Side-chain substitutions in an antibody against a DUF2132 protein

The target was a DUF2132 domain-containing protein from Pseudomonadota. Its binding site spanned helices and loops, mixing charged side chains with hydrophobic patches.

Target sequence: MQADEPTATPHTLLAMPDSSAPAQRPQQARNPLHGLTLEAIVTQLADFYGWDDLGQRIPVRCFTHEPSVGSSLKFLRKTPWAREKVESLYLFMLRDQKRQDF

The binder was an antibody Fv, made of paired heavy and light variable domains.

Starting design: VH: EVQLVESGGGLVQPGGSLRLSCAASGFTFEAYKMNWVRQAPGKGLEWVGEIRQEALGGTTHYAESVKGRFTISRDDSKNSLYLQMNSLKTEDTAVYYCARDPFVGFSRSSDDYGMDPWGQGTTVTVSS VL: DIVMTQTPLSLSVTPGQPASISCKSSQSLDEDDFYMQFNWVLQKPGQSPQRLIYELSKRASGVPDRFSGSGSGTDFTLKISRVEAEDVGVYYCMQRVSGRTFGQGTKLEIK

Co-folded model of the target and the binder:
């Protein structure tokens, strides 16, 4: 029936209570990206996949041409469709770590 | 096999309500943003709206033509997508498709890219 | 919103001959990575829509290599090098740069 807080809990590697998000009620709806900065997301994706692999998965220039966290943030903050793909890949990364040996 | 099956279409009078369902199988439904698209008789495709993954907040966006009247919801535990249609108008008459948002980020090749499947559609007729 | 305008709206082609469908966007899709967000969709008679070309020029799984997509700025093209009977249907361009909009469709028929 309700999708408020269902699926984030078993897959979150982000059980860090120091999130800067204003909502700090962990028993409400949980989103594994809640309180996570875009910088942290991009940093973790780049660390996990590497820039080459990340650029193959999301072939945007900020990942494929002289990639850096800084240039990626500059592009992603102004490009909602790309940010959505990055956030979805991050969710996939967290679940894939739990389901498969990669 | 990836499948999307819509249901709940039918005949309804203007001002009425109807709820459509979309049952998903063969893929990790919770990992994808989902869409509703409609096609009026003899016309082209029109995007109706989208809903993000529950894990990303389940936020919705709608085409202006349906905003305030239609509500998209999902239940990732049941692999199901829903469209609640209220205050129906004759111009809402269409075949309604659910469609998976194409997400290519977890695949390194086009063959590993999941299909962008569309369901078979369910027909809504709004008529006096 | 970005309006997508297709030409022609109808196309009748002799089997084995080439076909070309144009799609123009009301705004330039010429951002650094616009190609990620331009697609072609095919709806065969009596069927649901299916993905044909994604990321401007990449063929979806099972799409023959006689289909190719290209373009830049506001001008995009789908080409079929040799039309076959199974290619009949309505072809839609679609953009996802800002919102999500389809072209009007181009109906392809065999002469």
């Amino acid at each position: 029936m309700q999708a408020d807080e269902p699926t984030a809990t078993p897959h979150t590697l982000l059980a860090m209570p120091d999130s800067s998000a204003p909502a700090q009620r962990p028993q409400q709806a949980r989103n594994p990206l809640h309180g996570l900065t875009l910088e942290a997301i991009v940093t973790q994706l780049a660390d996990f996949y590497g820039w080459d692999d990340l650029g193959q998965r999301i072939p945007v220039r900020c990942f494929t041409h002289e990639p850096s966290v800084g240039s990626s943030l500059k592009f992603l903050r102004k490009t909602p469709w790309a940010r959505e793909k990055v956030e979805s890949l991050y969710l996939f990364m967290l679940r894939d770590q739990k389901r498969q040996d990669f | 096999e990836v499948q999307l099956v819509e249901s709940g279409g039918g005949l309804v009078q203007p001002g009425g309500s109807l709820r459509l369902s979309c049952a998903a199988s063969g893929f990790t439904f919770e990992a994808y943003k989902m869409n509703w698209v409609r096609q009026a008789p003899g016309k082209g495709l029109e995007w109706v709206g989208e809903i993000r993954q529950e894990a990303l907040g389940g936020t919705t966006h709608y085409a202006e033509s349906v905003k305030g009247r239609f509500t998209i919801s999902r239940d990732d535990s049941k692999n199901s997508l829903y469209l609640q249609m209220n205050s129906l108008k004759t111009e809402d008459t269409a075949v309604y498709y659910c469609a998976r948002d194409p997400f290519v980020g977890f695949s390194r090749s086009s063959d590993d890219y999941g299909m962008d499947p569309w369901g078979q559609g369910t027909t809504v007729t709004v008529s006096s | 919103d970005i309006v997508m305008t297709q030409t022609p709206l109808s196309l009748s082609v002799t089997p084995g001959q080439p076909a070309s469908i144009s799609c123009k966007s009301s705004q330039s899709l010429d951002e650094d990575d616009f190609y990620m967000q331009f697609n072609w969709v095919l709806q065969k008679p009596g069927q649901s829509p299916q993905r044909l070309i994604y990321e401007l020029s990449k063929r979806a799984s099972g799409v023959p290599d006689r289909f190719s997509g290209s373009g830049s700025g506001t001008d995009f093209t789908l080409k079929i090098s040799r039309v076959e009977a199974e290619d009949v249907g309505v072809y839609y361009c679609m953009q996802r740069v800002s919102g999500r909009t389809f072209g009007q469709g181009t109906k392809l028929e065999i002469k």

Residues are numbered sequentially along each chain, not by an antibody convention. Binder residues are marked heavy or light, and all others belong to the target. Every structure and effect on binding described here was computed, and none has been tested experimentally.

In the starting model, the heavy chain's binding loops (CDRs) lay mainly along the target's helical stretch from Glu84 to Arg95, while CDR-L1 met Trp81 and the loop from Pro59 to Arg61. Each variant was built on and compared with the current lead, initially the starting design.

1. Heavy A31D was predicted to bind better and became the current lead. The alanine in CDR-H1 had only grazed target Arg95, whereas aspartate formed a salt bridge with it. Heavy Glu30 already paired with that arginine, so added charge complementarity probably helped. The pose also shifted, bringing light Met36 against target Val60.

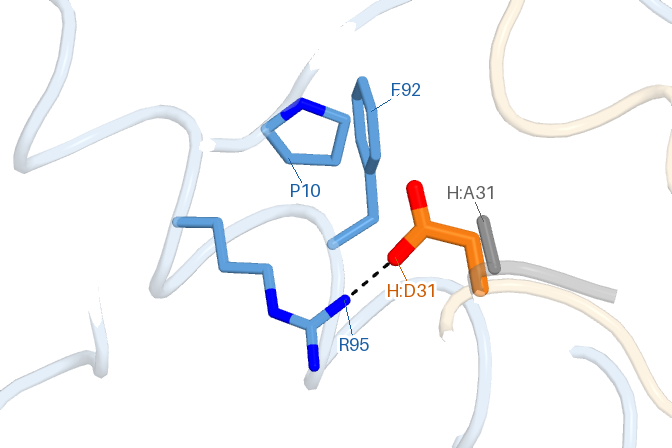
Heavy A31D, with the old side chain in gray, the new one in orange, and target Pro10, Phe92 and Arg95 in blue. In every panel, a dashed line is a polar contact in that particular model; some don't hold up in repeat predictions, and the text doesn't count them.

2. Heavy S110G left predicted binding about the same and was not kept. Neither serine nor glycine at this CDR-H3 position made lasting contact with the target. Although the pose moved, removing the small polar side chain apparently cost the interface little.

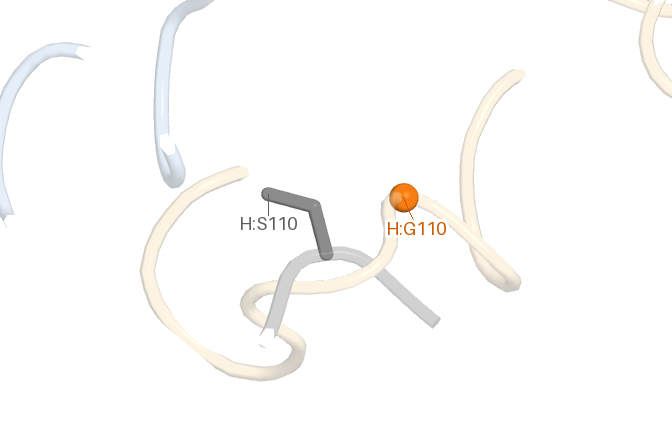
Heavy S110G, with the old binder overlaid on the new pose and no target residue near enough to draw.

3. With heavy K33H, the antibody was predicted to bind far more weakly, and lysine stayed. This CDR-H1 lysine had rested against target Glu84 in a salt bridge. Histidine is shorter and mostly uncharged at neutral pH, making it a plausible misfit, but the variant could not be placed reliably enough to read its contacts.

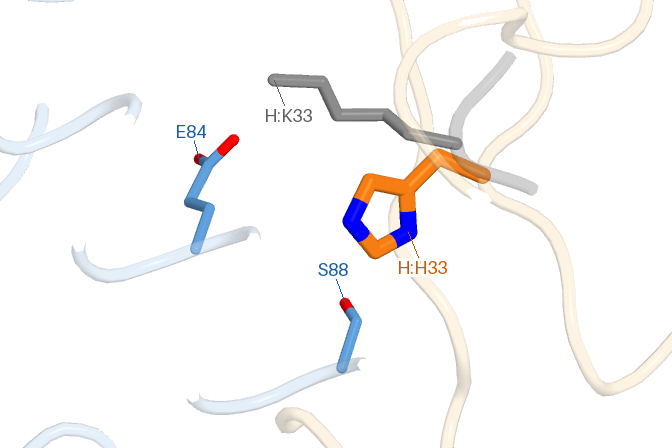
Heavy K33H beside target Glu84 and Ser88.

4. Light D33F was predicted to bind worse and was set aside. The CDR-L1 aspartate had touched target Val60, Arg61, Phe75 and Trp81 and hydrogen-bonded to the Arg61 backbone. Phenylalanine kept only the packing against Val60 and Arg61. As the pose shifted, light Phe34 gained contacts and light Met36 lost some. The new packing seemingly could not replace a polar anchor.

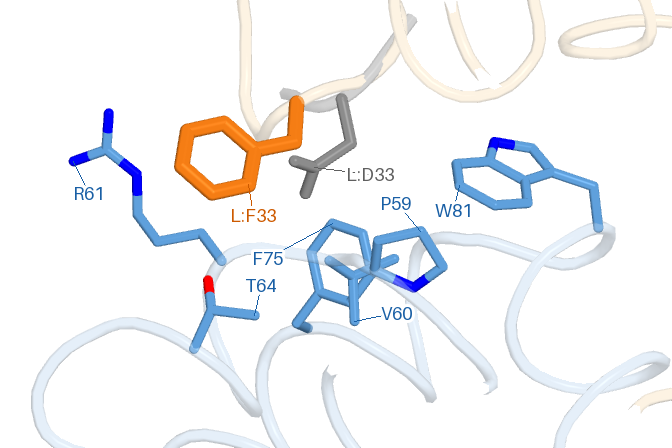
Light D33F among target Pro59, Val60, Arg61, Thr64, Phe75 and Trp81.

5. The light Q37R variant was predicted to bind more weakly, so the current lead stood. Like glutamine, arginine at this CDR-L1 position leaned on target Trp81, but it brought a positive charge close to Lys85. Repulsion may explain the altered pose, in which light Asp33 lost its hydrogen bond to the Arg61 backbone.

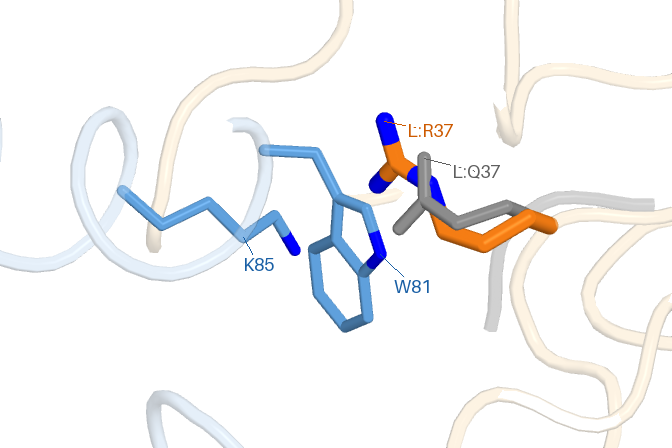
Light Q37R next to target Trp81 and Lys85.

6. Heavy F103L made no clear difference to predicted binding and was not adopted. The CDR-H3 phenylalanine had lain against target Lys85 and Leu89, while leucine, in a shifted pose, merely brushed Ser88. The contacts did not explain why losing that packing was tolerated.

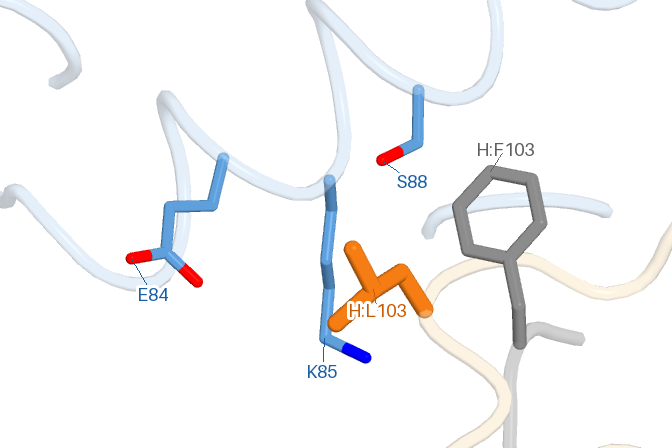
Heavy F103L near target Glu84, Lys85 and Ser88, with the old binder overlaid on the new pose.

7. Light M36L was predicted to bind more tightly and joined heavy A31D in the current lead. In CDR-L1, leucine preserved methionine's contacts with target Pro59, Val60 and Trp81 but gave up Lys85. The pose adjusted so that light Phe34 met Trp81 and light Glu55 met Pro59. A branched, less flexible side chain may have fitted this hydrophobic patch more neatly.

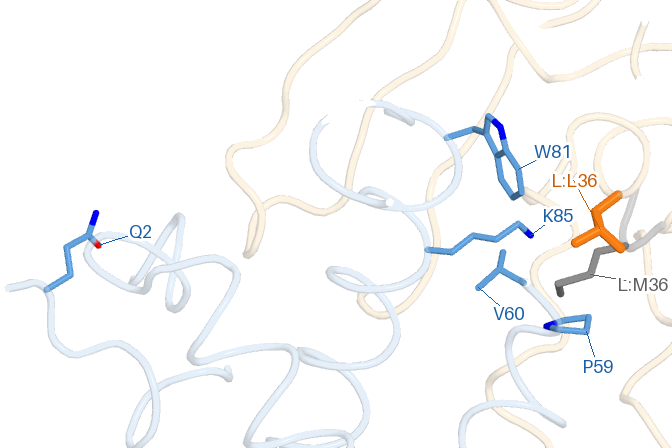
Light M36L with target Gln2, Pro59, Val60, Trp81 and Lys85.

8. Carrying light D33S, the design was predicted to bind worse, and aspartate was retained. Serine still touched target Val60 and hydrogen-bonded to the Arg61 backbone, but lost aspartate's packing against Arg61 and Trp81. The hydrogen bond alone therefore seemed insufficient, and aspartate's reach and negative charge probably mattered too.

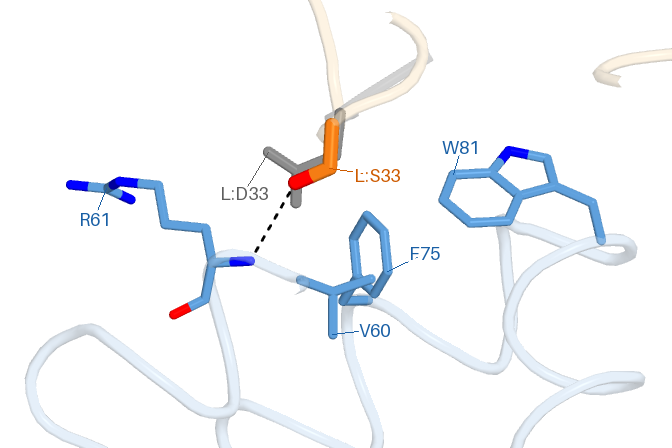
Light D33S beside target Val60, Arg61, Phe75 and Trp81.

9. Heavy G57S was predicted to bind about as well as the current lead, which stayed in place. Glycine in CDR-H2 had scarcely reached target Asn31, and serine formed a hydrogen bond to it. Such a bond can bring little net gain when it replaces bonds to water, as may have happened here.

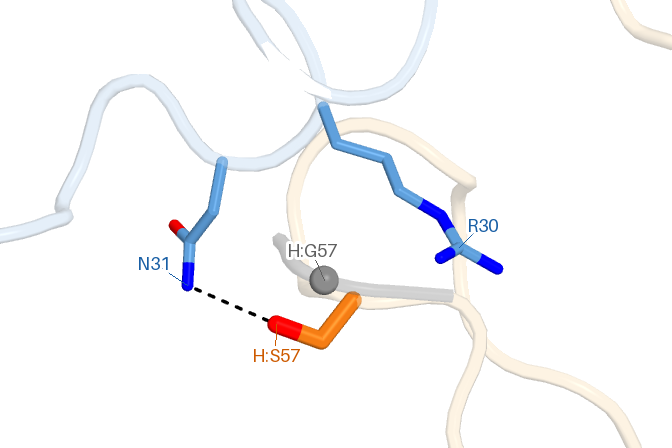
Heavy G57S near target Arg30 and Asn31.

10. The heavy A55I variant was predicted to bind more weakly and was dropped. Both side chains at this CDR-H2 position contacted target Pro32 and Leu91, so the contacts offered no clear cause. The pose did move, suggesting that the bulkier isoleucine was hard to accommodate.

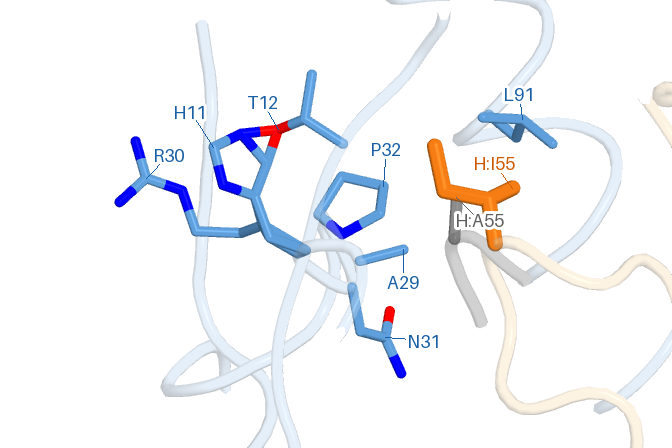
Heavy A55I among target His11, Thr12, Ala29, Arg30, Asn31, Pro32 and Leu91.

11. Heavy K33R was predicted to bind far worse and was not carried forward. Arginine preserved lysine's salt bridge with target Glu84, but the pose changed. Heavy Arg52 lost its hydrogen bond to the Glu84 backbone, while the heavy Ala55 backbone gained one to Asn31. Together with the histidine result, this suggested that lysine's shape mattered as well as its charge.

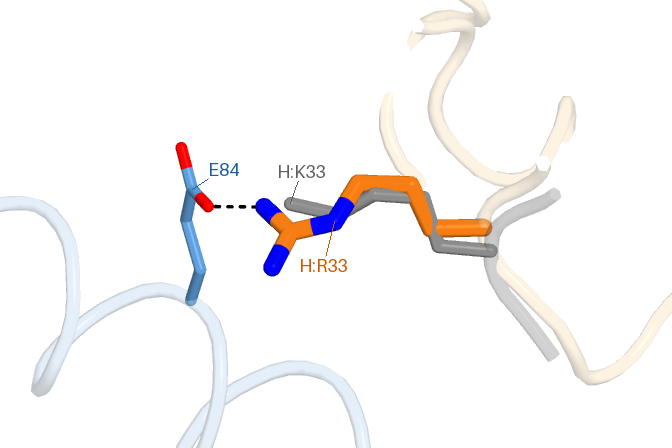
Heavy K33R next to target Glu84.

12. With light D33I, binding was predicted to be far weaker, and the current lead was unchanged. Of aspartate's partners, isoleucine touched only target Arg61, without the backbone hydrogen bond. In the shifted pose, light Asp32, light Phe34 and light Leu36 lost contact with Phe75, Trp81 and Val60, respectively. A branched, nonpolar residue here appeared to unsettle the surrounding loop.

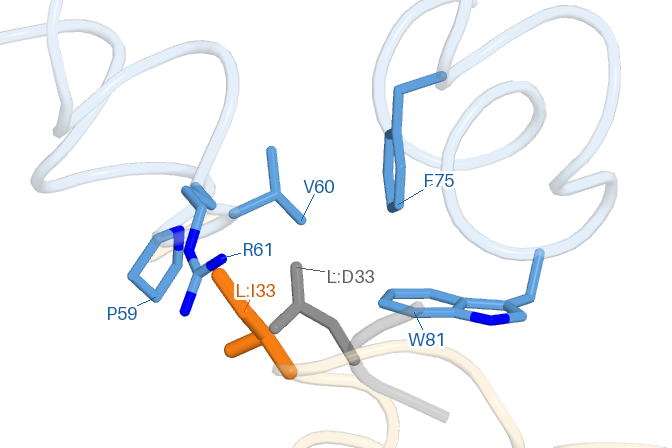
Light D33I with target Pro59, Val60, Arg61, Phe75 and Trp81.

13. Light Q37F was predicted to bind far worse, so glutamine remained. Phenylalanine kept the contact with target Trp81 and added Lys85. As the pose moved, light Glu55 left Pro59 and heavy Arg108 gained a hydrogen bond to Gln56. These exchanges hardly explained so large a drop, although both replacements tried here hinted at a preference for the smaller, neutral amide.

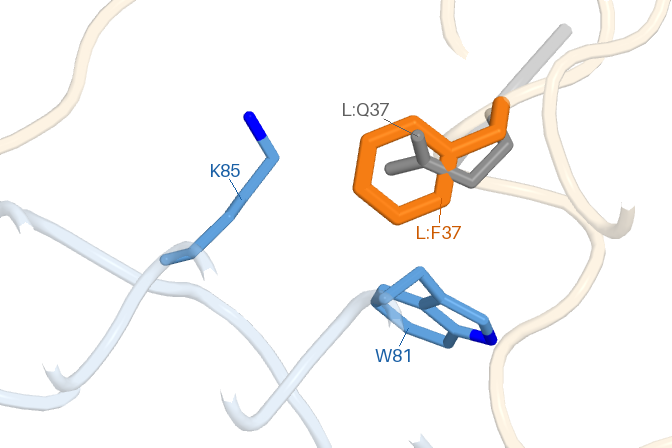
Light Q37F beside target Trp81 and Lys85.

14. The light F34A variant was predicted to bind better and became the current lead. The CDR-L1 phenylalanine had rested on target Trp81, which alanine only skimmed, and light Asp33 lost its contact with Val60. Reduced packing did not itself explain the gain. Removing the ring may have let the loop settle differently, since light Asp33 now formed a salt bridge with Arg61.

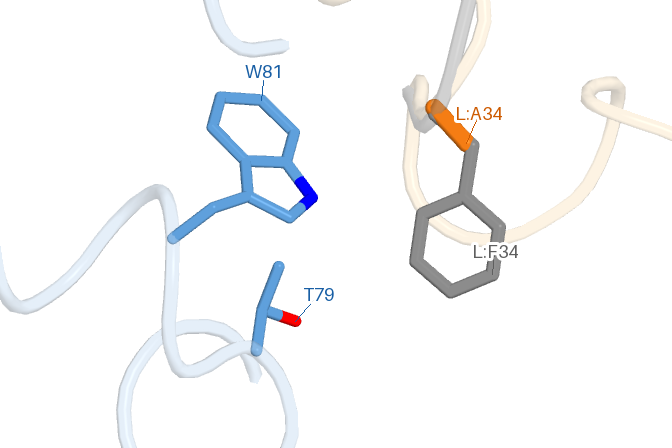
Light F34A near target Thr79 and Trp81.

15. Predicted binding was essentially unchanged by heavy L56F, which was not kept. Both CDR-H2 side chains met target Leu33 and Leu91, with phenylalanine trading Ser88 for Glu87. In the new pose, heavy Phe103 reached Phe92, while heavy Glu30, heavy Arg52 and heavy Ala55 gave up interactions. Gains and losses may have cancelled.

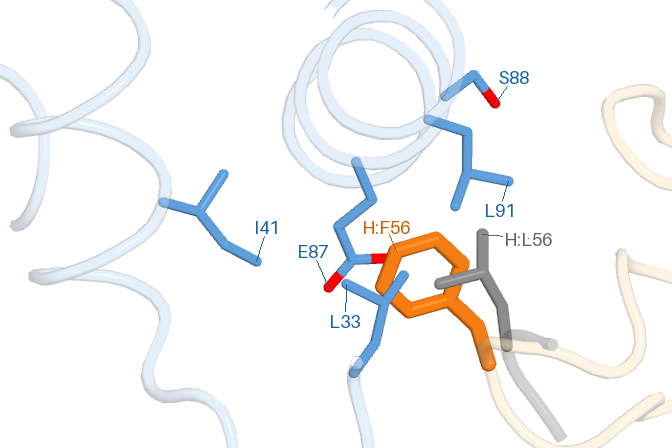
Heavy L56F with target Leu33, Ile41, Glu87, Ser88 and Leu91, and the old binder overlaid on the new pose.

16. Light D33R was predicted to bind far more weakly and was set aside. Aspartate had held target Arg61 through a salt bridge and a hydrogen bond to its backbone. Arginine instead lay against Arg61 and hydrogen-bonded to Thr64 and the Pro59 backbone, while light Leu36 lost Val60 and Trp81. The reversed charge and lost packing probably outweighed the new bonds.

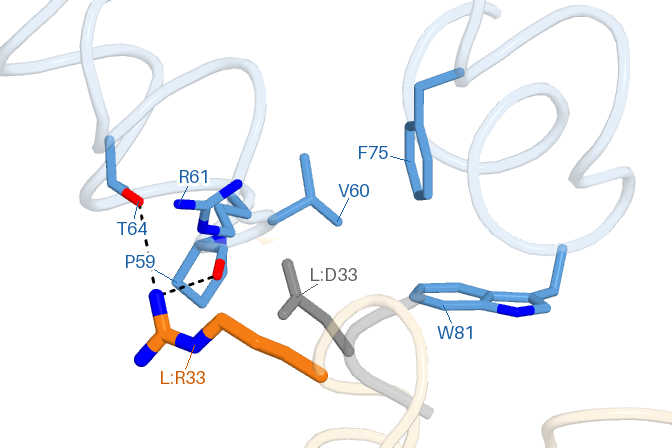
Light D33R among target Pro59, Val60, Arg61, Thr64, Phe75 and Trp81.

The best design overall was variant 14, carrying heavy A31D + light M36L + light F34A. It was predicted to bind far better than the starting design, and its interface was modeled with confidence.

Final design: VH: EVQLVESGGGLVQPGGSLRLSCAASGFTFEDYKMNWVRQAPGKGLEWVGEIRQEALGGTTHYAESVKGRFTISRDDSKNSLYLQMNSLKTEDTAVYYCARDPFVGFSRSSDDYGMDPWGQGTTVTVSS VL: DIVMTQTPLSLSVTPGQPASISCKSSQSLDEDDAYLQFNWVLQKPGQSPQRLIYELSKRASGVPDRFSGSGSGTDFTLKISRVEAEDVGVYYCMQRVSGRTFGQGTKLEIK

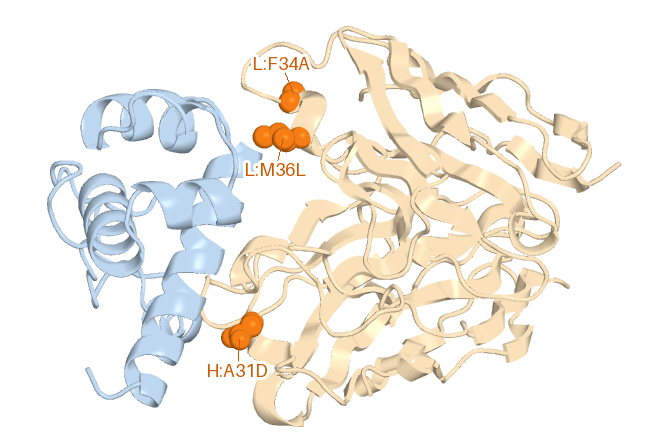
The final complex, with the target in pale blue, the binder in pale orange and side chains that differ from the start as orange spheres.

For this target, the predictions favored matched charges around compact hydrophobic packing. Acidic heavy Glu30 and heavy Asp31 paired with target Arg95, heavy Lys33 with Glu84, heavy Arg52 with Glu87, and light Asp33 with Arg61. Light Leu36 suited the patch formed by Pro59, Val60 and Trp81, alongside small light Ala34 and neutral light Gln37. Heavy Ala55, heavy Leu56, heavy Phe103 and heavy Phe106 covered the surface around Leu89, Leu91 and Phe92, with either leucine or phenylalanine tolerated at heavy positions 56 and 103.

The predictions argued against replacing light Asp33 or heavy Lys33, even when the substitute kept a hydrogen bond or salt bridge. They also disfavored extra bulk at heavy position 55 and light positions 34 and 37, and added positive charge beside target Arg61 or Lys85.